Side-chain swaps in a minibinder against a DUF4254 domain-containing protein

The target is a DUF4254 domain-containing protein, modelled with this sequence: MLATARLQLQHLPAHLTRDSWPGQLTILEEALSHLDALDARWQETRAQLPEGTGPGSAAYVDALDAHHAECWSYLDDWACHGRVVLDIQAAARRAPSRPKRPQLPALTSRRSGHGARGR

The starting binder is: MEKIAPKKFLEYLKINKKFLGKVSPAFDELFSAFIDIAEEAGENVGEKFSDGMMNFIKSIAEWTAEFLN

Co-folded model of the target and the binder:
């Protein structure tokens, strides 16, 4: 998803892009990396809780609350900037095909050749 | 500040889980936990989530709904 948005941005004409988009993607990528690390750390914390320390226990609730508190700043980054993934996608869908070379996978016909030119 | 109805907030969380859960398992786990908290809180969801947090969740759900269609 983010890698696709980065590639789309690289191939868009500059006048169809916004200067903030590369930085916003970086913010999203870094926030996701932190969230992935926090998730792994939460799994570890949960696995290390004493047996019988279930979701209703004070120890579980406290650990989960601390985990969520750490996640919120990175969720905020996604709330503020996550739409950029869709904005880049929309720009890429509206941009005309920039390559003038044939779009067909086989070089079955040249544009000026006698062969059929498909749409 | 605009108050989000508890049922509507739960709907936003489920939309976010569906979209962001595909981005990473971290999101899937996180929004599952938020859904559980919101379901348990019911009418008291505003005591578990600040107005700012609820607005962030709403914002994500609104723009991701366009993507999921």
């Amino acid at each position: 998803m983010l890698a696709t948005a980065r590639l789309q941005l690289q191939h868009l004409p500059a006048h169809l892009t916004r200067d903030s988009w590369p930085g916003q993607l970086t913010i999203l990528e870094e926030a996701l990396s932190h969230l992935d690390a926090l998730d792994a750390r939460w799994q570890e914390t949960r696995a290390q809780l004493p047996e019988g320390t279930g979701p209703g226990s004070a120890a579980y609730v406290d650990a989960l609350d601390a985990h969520h508190a750490e996640c919120w700043s990175y969720l905020d980054d996604w709330a503020c900037h996550g739409r950029v993934v869709l904005d880049i996608q929309a720009a890429a869908r509206r941009a005309p095909s920039r390559p003038k070379r044939p779009q067909l996978p086989a070089l079955t016909s040249r544009r000026s050749g006698h062969g059929a030119r498909g749409r | 500040m605009e108050k989000i109805a508890p049922k509507k907030f739960l709907e936003y969380l489920k939309i976010n889980k569906k979209f962001l859960g595909k981005v990473s398992p971290a999101f899937d786990e996180l929004f599952s936990a938020f859904i559980d908290i919101a379901e348990e809180a019911g009418e008291n969801v505003g005591e578990k989530f600040s107005d700012g947090m609820m607005n962030f969740i709403k914002s994500i759900a609104e723009w991701t709904a366009e993507f999921l269609n």

All structures and effects on binding described here are computed by a model rather than measured.

Trial 1. If the binder undergoes A26G, its complex with the target is predicted to form far less readily. The binder's A26, in helix 2, rests against the target's D36 and D39. The glycine variant cannot be placed reliably on the target, so there are no new contacts to read. Glycine removes the methyl group and loosens the backbone, which probably costs both a snug fit and some helix stability. The starting design remains the baseline.

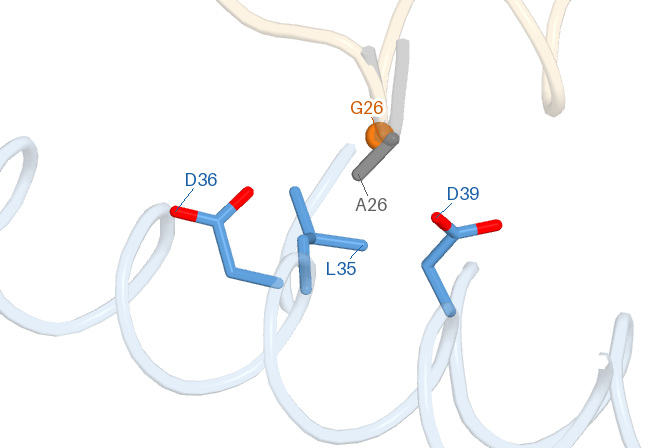
A26G is laid onto the earlier pose, with the old side chain in gray, the new residue in orange and the target's L35, D36 and D39 in blue. These views use one predicted model apiece and draw its polar contacts as dashes; the description keeps to bonds found in a majority of the models.

Trial 2. With F34H, this binder is expected to grip the target about the same. In helix 2, F34 lies against the target's H68, W72 and L75. Histidine keeps H68 and trades the other two for the target's L64. Elsewhere, the binder's E29 gains a hydrogen bond to the target's W42, while the binder's L30 and F31 lose some packing. The gains and losses may simply cancel, and the swap is not kept.

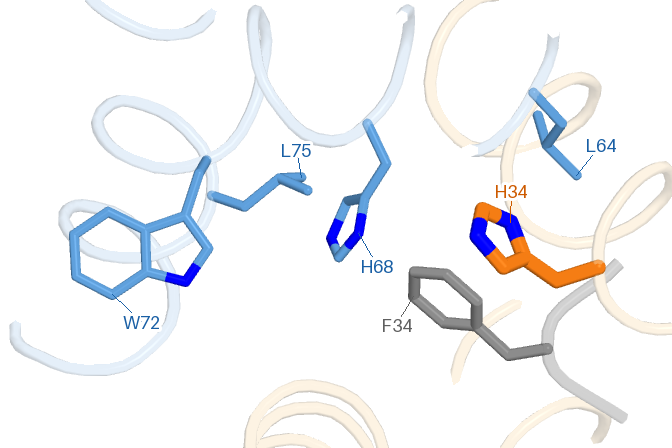
F34H is shown with the target's L64, H68, W72 and L75.

Trial 3. Under M53Q, the modelled interface becomes stronger. This helix 3 position touches the target's W72 with either side chain, so the contacts do not explain the gain. One possibility is that glutamine, similar in length but polar, better suits a partly exposed spot beside the tryptophan ring. M53Q joins the baseline.

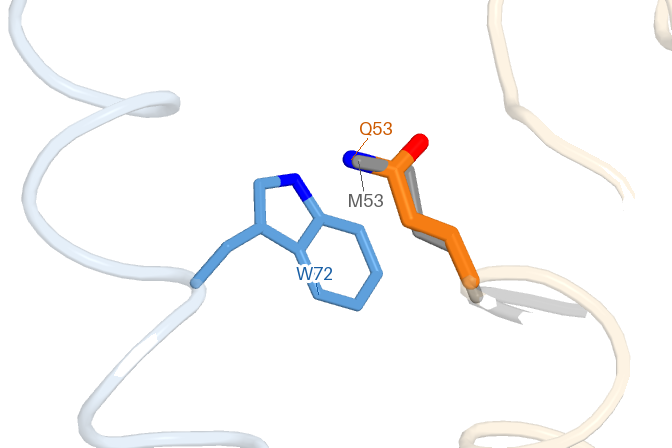
M53Q is shown beside the target's W72.

Trial 4. If the binder takes V23M+F34Y, the complex is predicted to form less readily. In helix 1, methionine meets the same target residues as valine did, M1 and W78. In helix 2, tyrosine holds on to the target's W72 but loses H68 and L75. Its added hydroxyl may be awkward to accommodate there, though either swap could be responsible. Both are dropped.

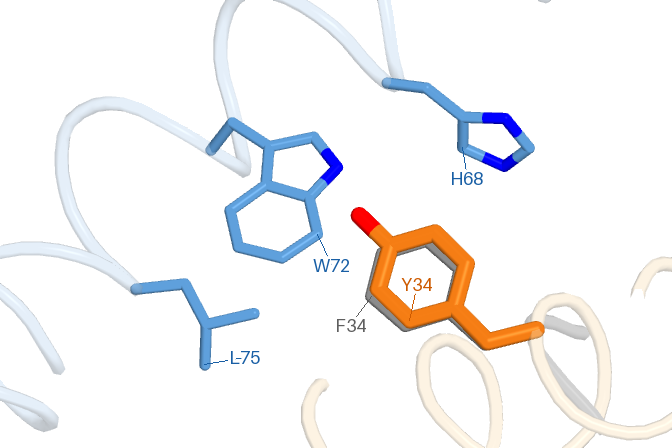
F34Y is shown with the target's H68, W72 and L75.

Trial 5. With A33E+F34M, the binder is predicted to grip the target far better. Both positions are in helix 2. Where A33 only grazed the target's H68, glutamate reaches out to hydrogen bond with the target's W42 and H68 and leans on its L64. M34 retains only the target's W72 among the phenylalanine's partners, and the binder's L30 now meets the target's H68. A carboxylate is a good partner for the ring NH groups of tryptophan and histidine, which makes E33 a plausible contributor, but this trial cannot divide the credit. Both swaps enter the baseline.

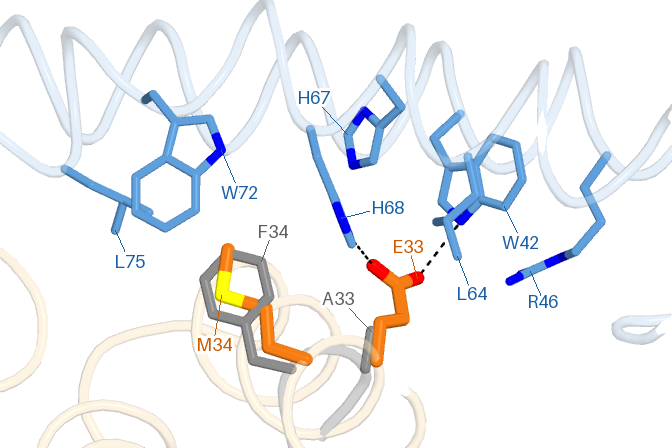
A33E+F34M is shown with the target's W42, R46, L64, H67, H68, W72 and L75.

Trial 6. Under E29Q+F67K, the interface is expected to become weaker. E29, in helix 2, has a salt bridge to the target's R46 and a hydrogen bond to its W42, despite sitting near the like charge of its D39. Glutamine makes neither bond and only skims the surface. In helix 3, lysine still touches the target's L86, but a charged, flexible chain is probably a poorer match for leucine than a phenyl ring is. New contacts from the binder's F19, V23 and W63 do not make up the difference. The loss cannot be assigned to one swap, and neither is kept.

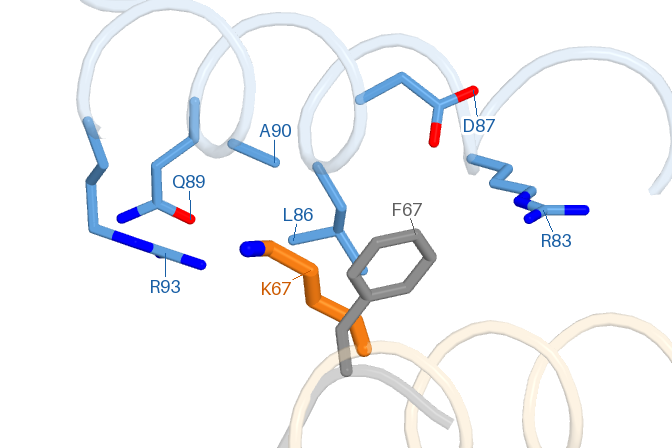
F67K is shown with the target's R83, L86, D87, Q89, A90 and R93.

Trial 7. If the binder undergoes E29R, the complex is predicted to form about as readily as before. Reversing the charge gives up the bonds to the target's R46 and W42, but turns the repulsion from its D39 into a salt bridge and adds contact with its Q43. With both an acid and a base nearby on the target, this position seems able to find a partner either way. The baseline keeps E29.

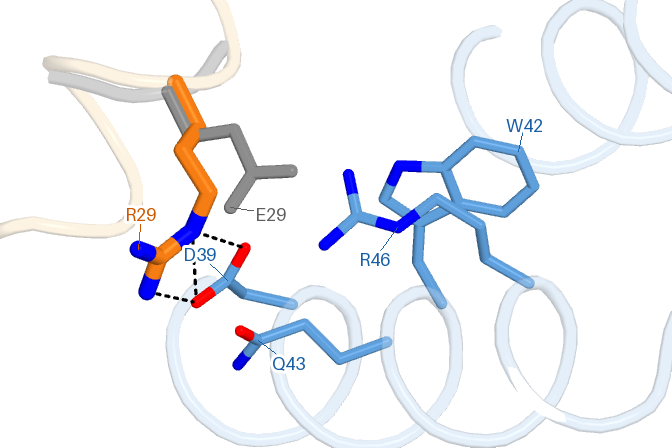
E29R is shown with the target's D39, W42, Q43 and R46.

Trial 8. With V23P, the binder's computed grip on the target is far worse. Proline still touches the target's M1, as valine did, but the binder shifts position. Its S24 loses a hydrogen bond to the target's D36, and its A26 and E33 come away from the target's D39 and L64, respectively. Proline has no backbone NH and restricts the chain's geometry, so it may distort the end of helix 1 and the turn into helix 2. Valine stays.

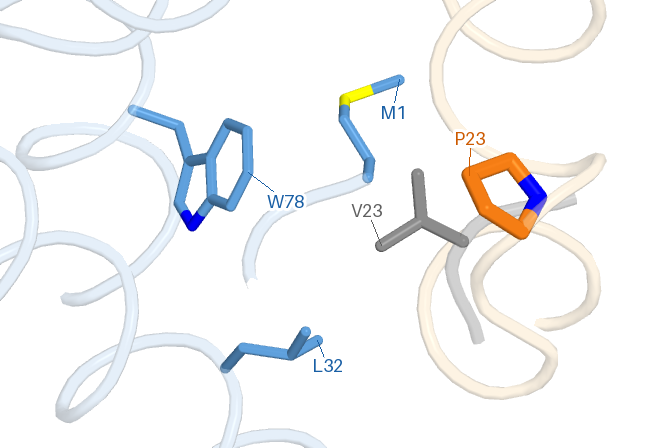
V23P is shown with the target's M1, L32 and W78.

Trial 9. Under F31A, the predicted interface becomes weaker. F31, in helix 2, only brushes the target's L75, and alanine makes no lasting contact at all. That is little direct contact to lose, so the ring may also be bracing the binder's own helices and holding its neighbors in place. The baseline is unchanged.

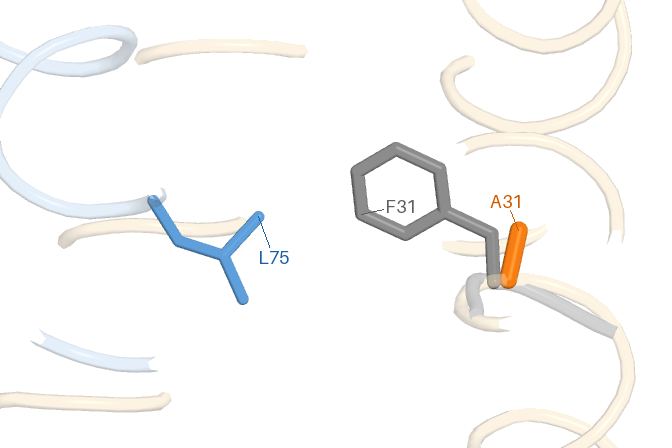
F31A is shown beside the target's L75.

Trial 10. If the binder takes E33I, the complex is expected to form far less readily. Isoleucine lies against the target's W42 and L64, but it cannot make glutamate's hydrogen bonds to W42 and H68. The surrounding packing is also rearranged: the binder's M34 and F49 pick up the target's H68 as the binder's L30 loses it, and the binder's F27 leaves the target's L75. This single swap suggests that a branched hydrocarbon is a poor substitute for an acidic group here. E33 is retained.

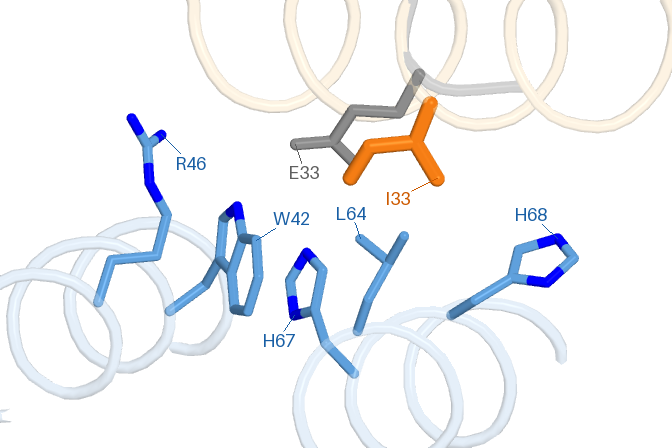
E33I is shown with the target's W42, R46, L64, H67 and H68.

Trial 11. With F49L, this binder is predicted to grip the target far worse. F49 sits in the loop before helix 3 and presses on the target's W72, whereas leucine has no consistent partner on the target. The binder's L30 also loses the target's H68 and C71, and the binder's E33 loses its hydrogen bond to the target's W42, although the binder's V23 gains some packing. The larger, flat ring probably anchors this end of the interface in a way leucine cannot. The swap is discarded.

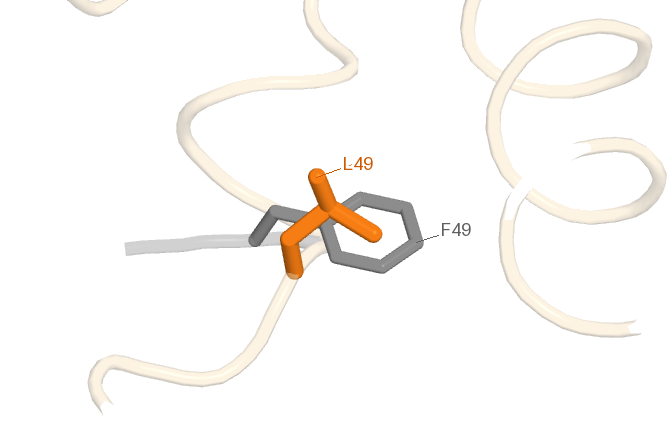
F49L is shown with the old binder laid onto the new pose and no target residue near enough to draw.

Trial 12. Under E33D+I60M, the modelled interface becomes neither stronger nor weaker. The shorter aspartate still touches the target's L64 but lacks the hydrogen bonds to its W42 and H68. In helix 3, methionine covers the target's A79 just as isoleucine did, and the binder's E66 gains contact with the target's L86. This tempers the reading of E33I, since the same bonds vanish here at no net cost. Charge or polarity at position 33 may matter more than those particular bonds, or I60M may be compensating. Neither swap is carried forward.

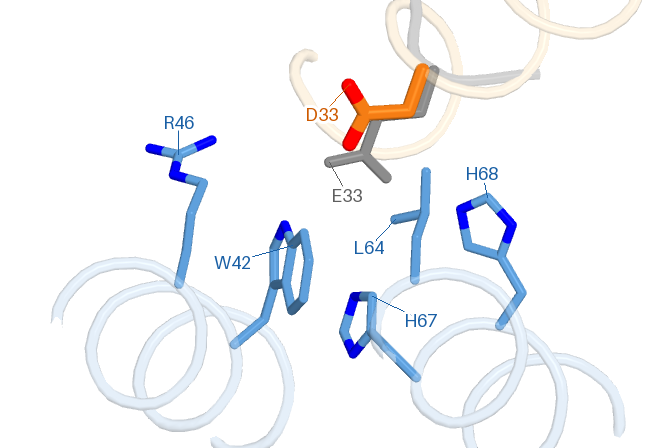
E33D is shown with the target's W42, R46, L64, H67 and H68.

Trial 13. If the binder undergoes F56T, the complex is predicted to form more readily. F56, in helix 3, lies across the target's W72, D76 and A79. Threonine keeps the first two, exchanges A79 for the target's L75, and adds a hydrogen bond to D76. The likely benefit is that the target's carboxylate now faces a hydroxyl instead of a greasy ring, while threonine's methyl group can still serve the nonpolar neighbors. F56T joins the baseline.

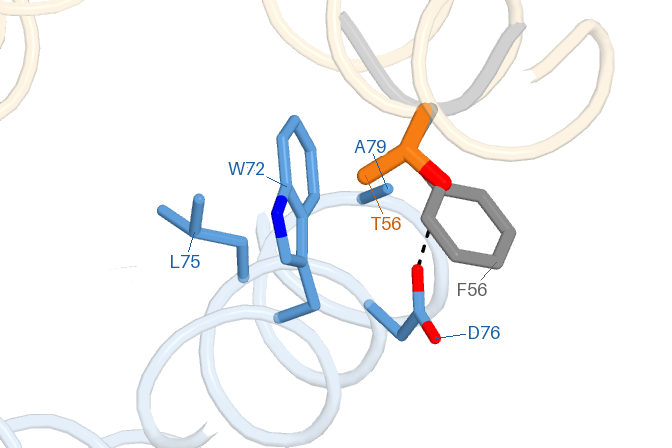
F56T is shown with the target's W72, L75, D76 and A79.

Trial 14. With Q53F, the binder is expected to grip the target far worse. Glutamine sat against the target's W72, but the variant docks in a different way, with F53 on the target's L32, L35, L75 and W78. That is the patch the binder's F27 normally occupies, so these contacts come at the expense of the original arrangement. The rigid ring may not fit where the flexible methionine and glutamine both did. Q53 stays.

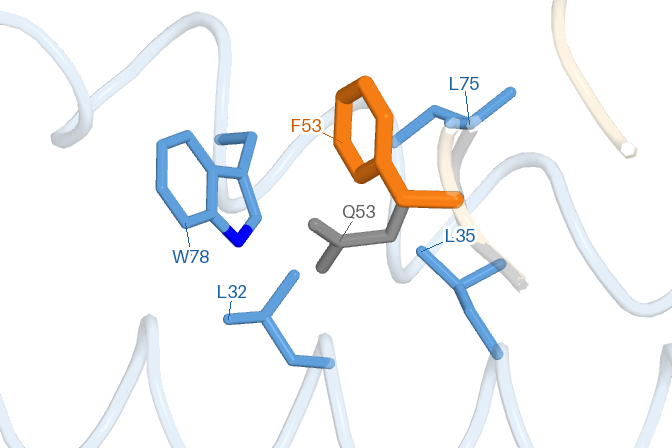
Q53F is shown with the target's L32, L35, L75 and W78, with the old binder laid onto the new pose.

Trial 15. Under E29H, the computed strength of the interface stays about the same. Glutamate's salt bridge to the target's R46 gives way to a histidine that rests on the target's D39 and hydrogen bonds to it. As with arginine, one polar interaction appears to stand in for another. The baseline is unchanged.

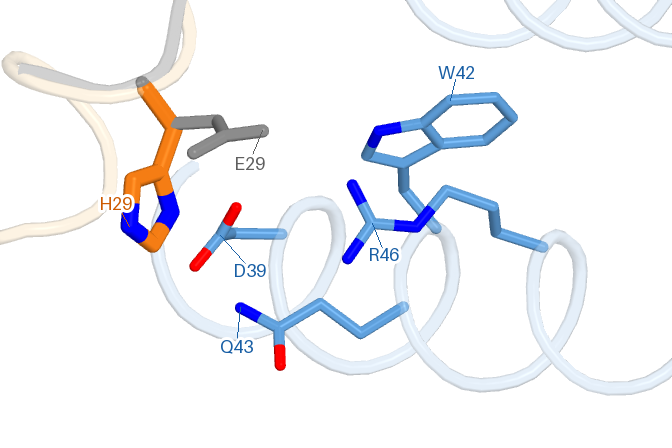
E29H is shown with the target's D39, W42, Q43 and R46.

Trial 16. If the binder takes W63M, the complex is predicted to form about as readily. W63, in helix 3, spreads over the target's M1, W78, G82 and R83 and donates a hydrogen bond to the backbone of that W78. Methionine keeps only G82 and R83. The contacts do not explain why the smaller footprint costs so little, and the swap is not adopted.

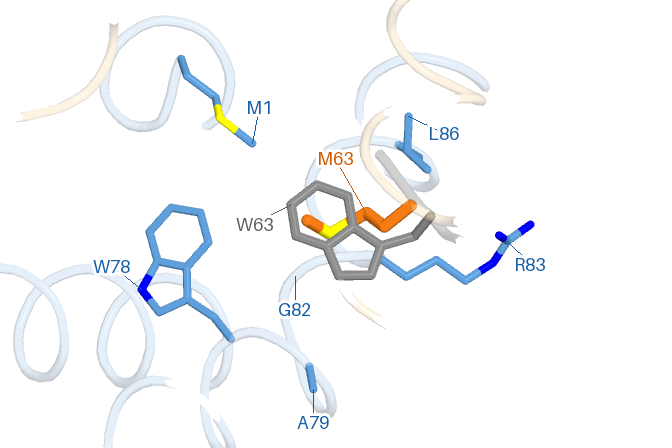
W63M is shown with the target's M1, W78, A79, G82, R83 and L86.

The best design overall carries A33E+F34M+M53Q+F56T. It is predicted to bind far better than the start, with a confidently modelled interface, and its sequence is: MEKIAPKKFLEYLKINKKFLGKVSPAFDELFSEMIDIAEEAGENVGEKFSDGQMNTIKSIAEWTAEFLN

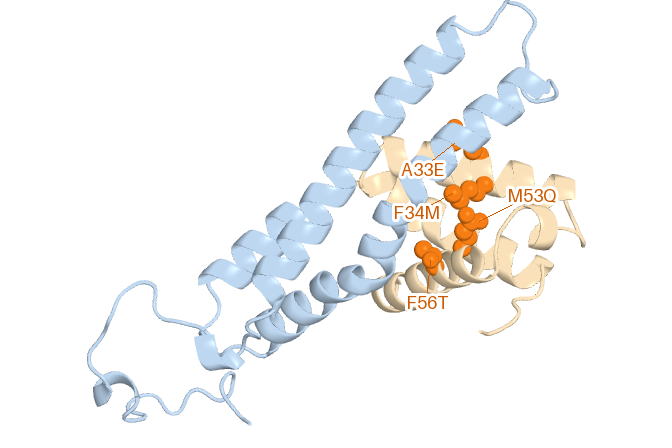
The whole final complex is shown with the target in pale blue, the binder in pale orange and the side chains that differ from the start as orange spheres.

For this target, the predictions favor a binder that combines hydrophobic packing from helices 2 and 3 with a few well-placed polar groups. The binder's F27 and L30 cover the nonpolar surface around the target's L75, though neither is varied here. The clearest preferences on the binder are alanine over glycine at 26, phenylalanine at 31, and phenylalanine at 49 against the target's W72. The favored polar residues are glutamine at 53 beside that same tryptophan, threonine at 56 facing the target's D76, and an acid at 33 near the target's W42 and H68, adopted as glutamate together with methionine at 34.

There is more freedom at binder position 29, which accepts glutamate, arginine or histidine, and at 63, which accepts methionine. The predictions argue against glycine at 26 or proline at 23, smaller side chains at 31 or 49, isoleucine at 33 and phenylalanine at 53. V23M+F34Y and E29Q+F67K are also disfavored, but are tested only as pairs.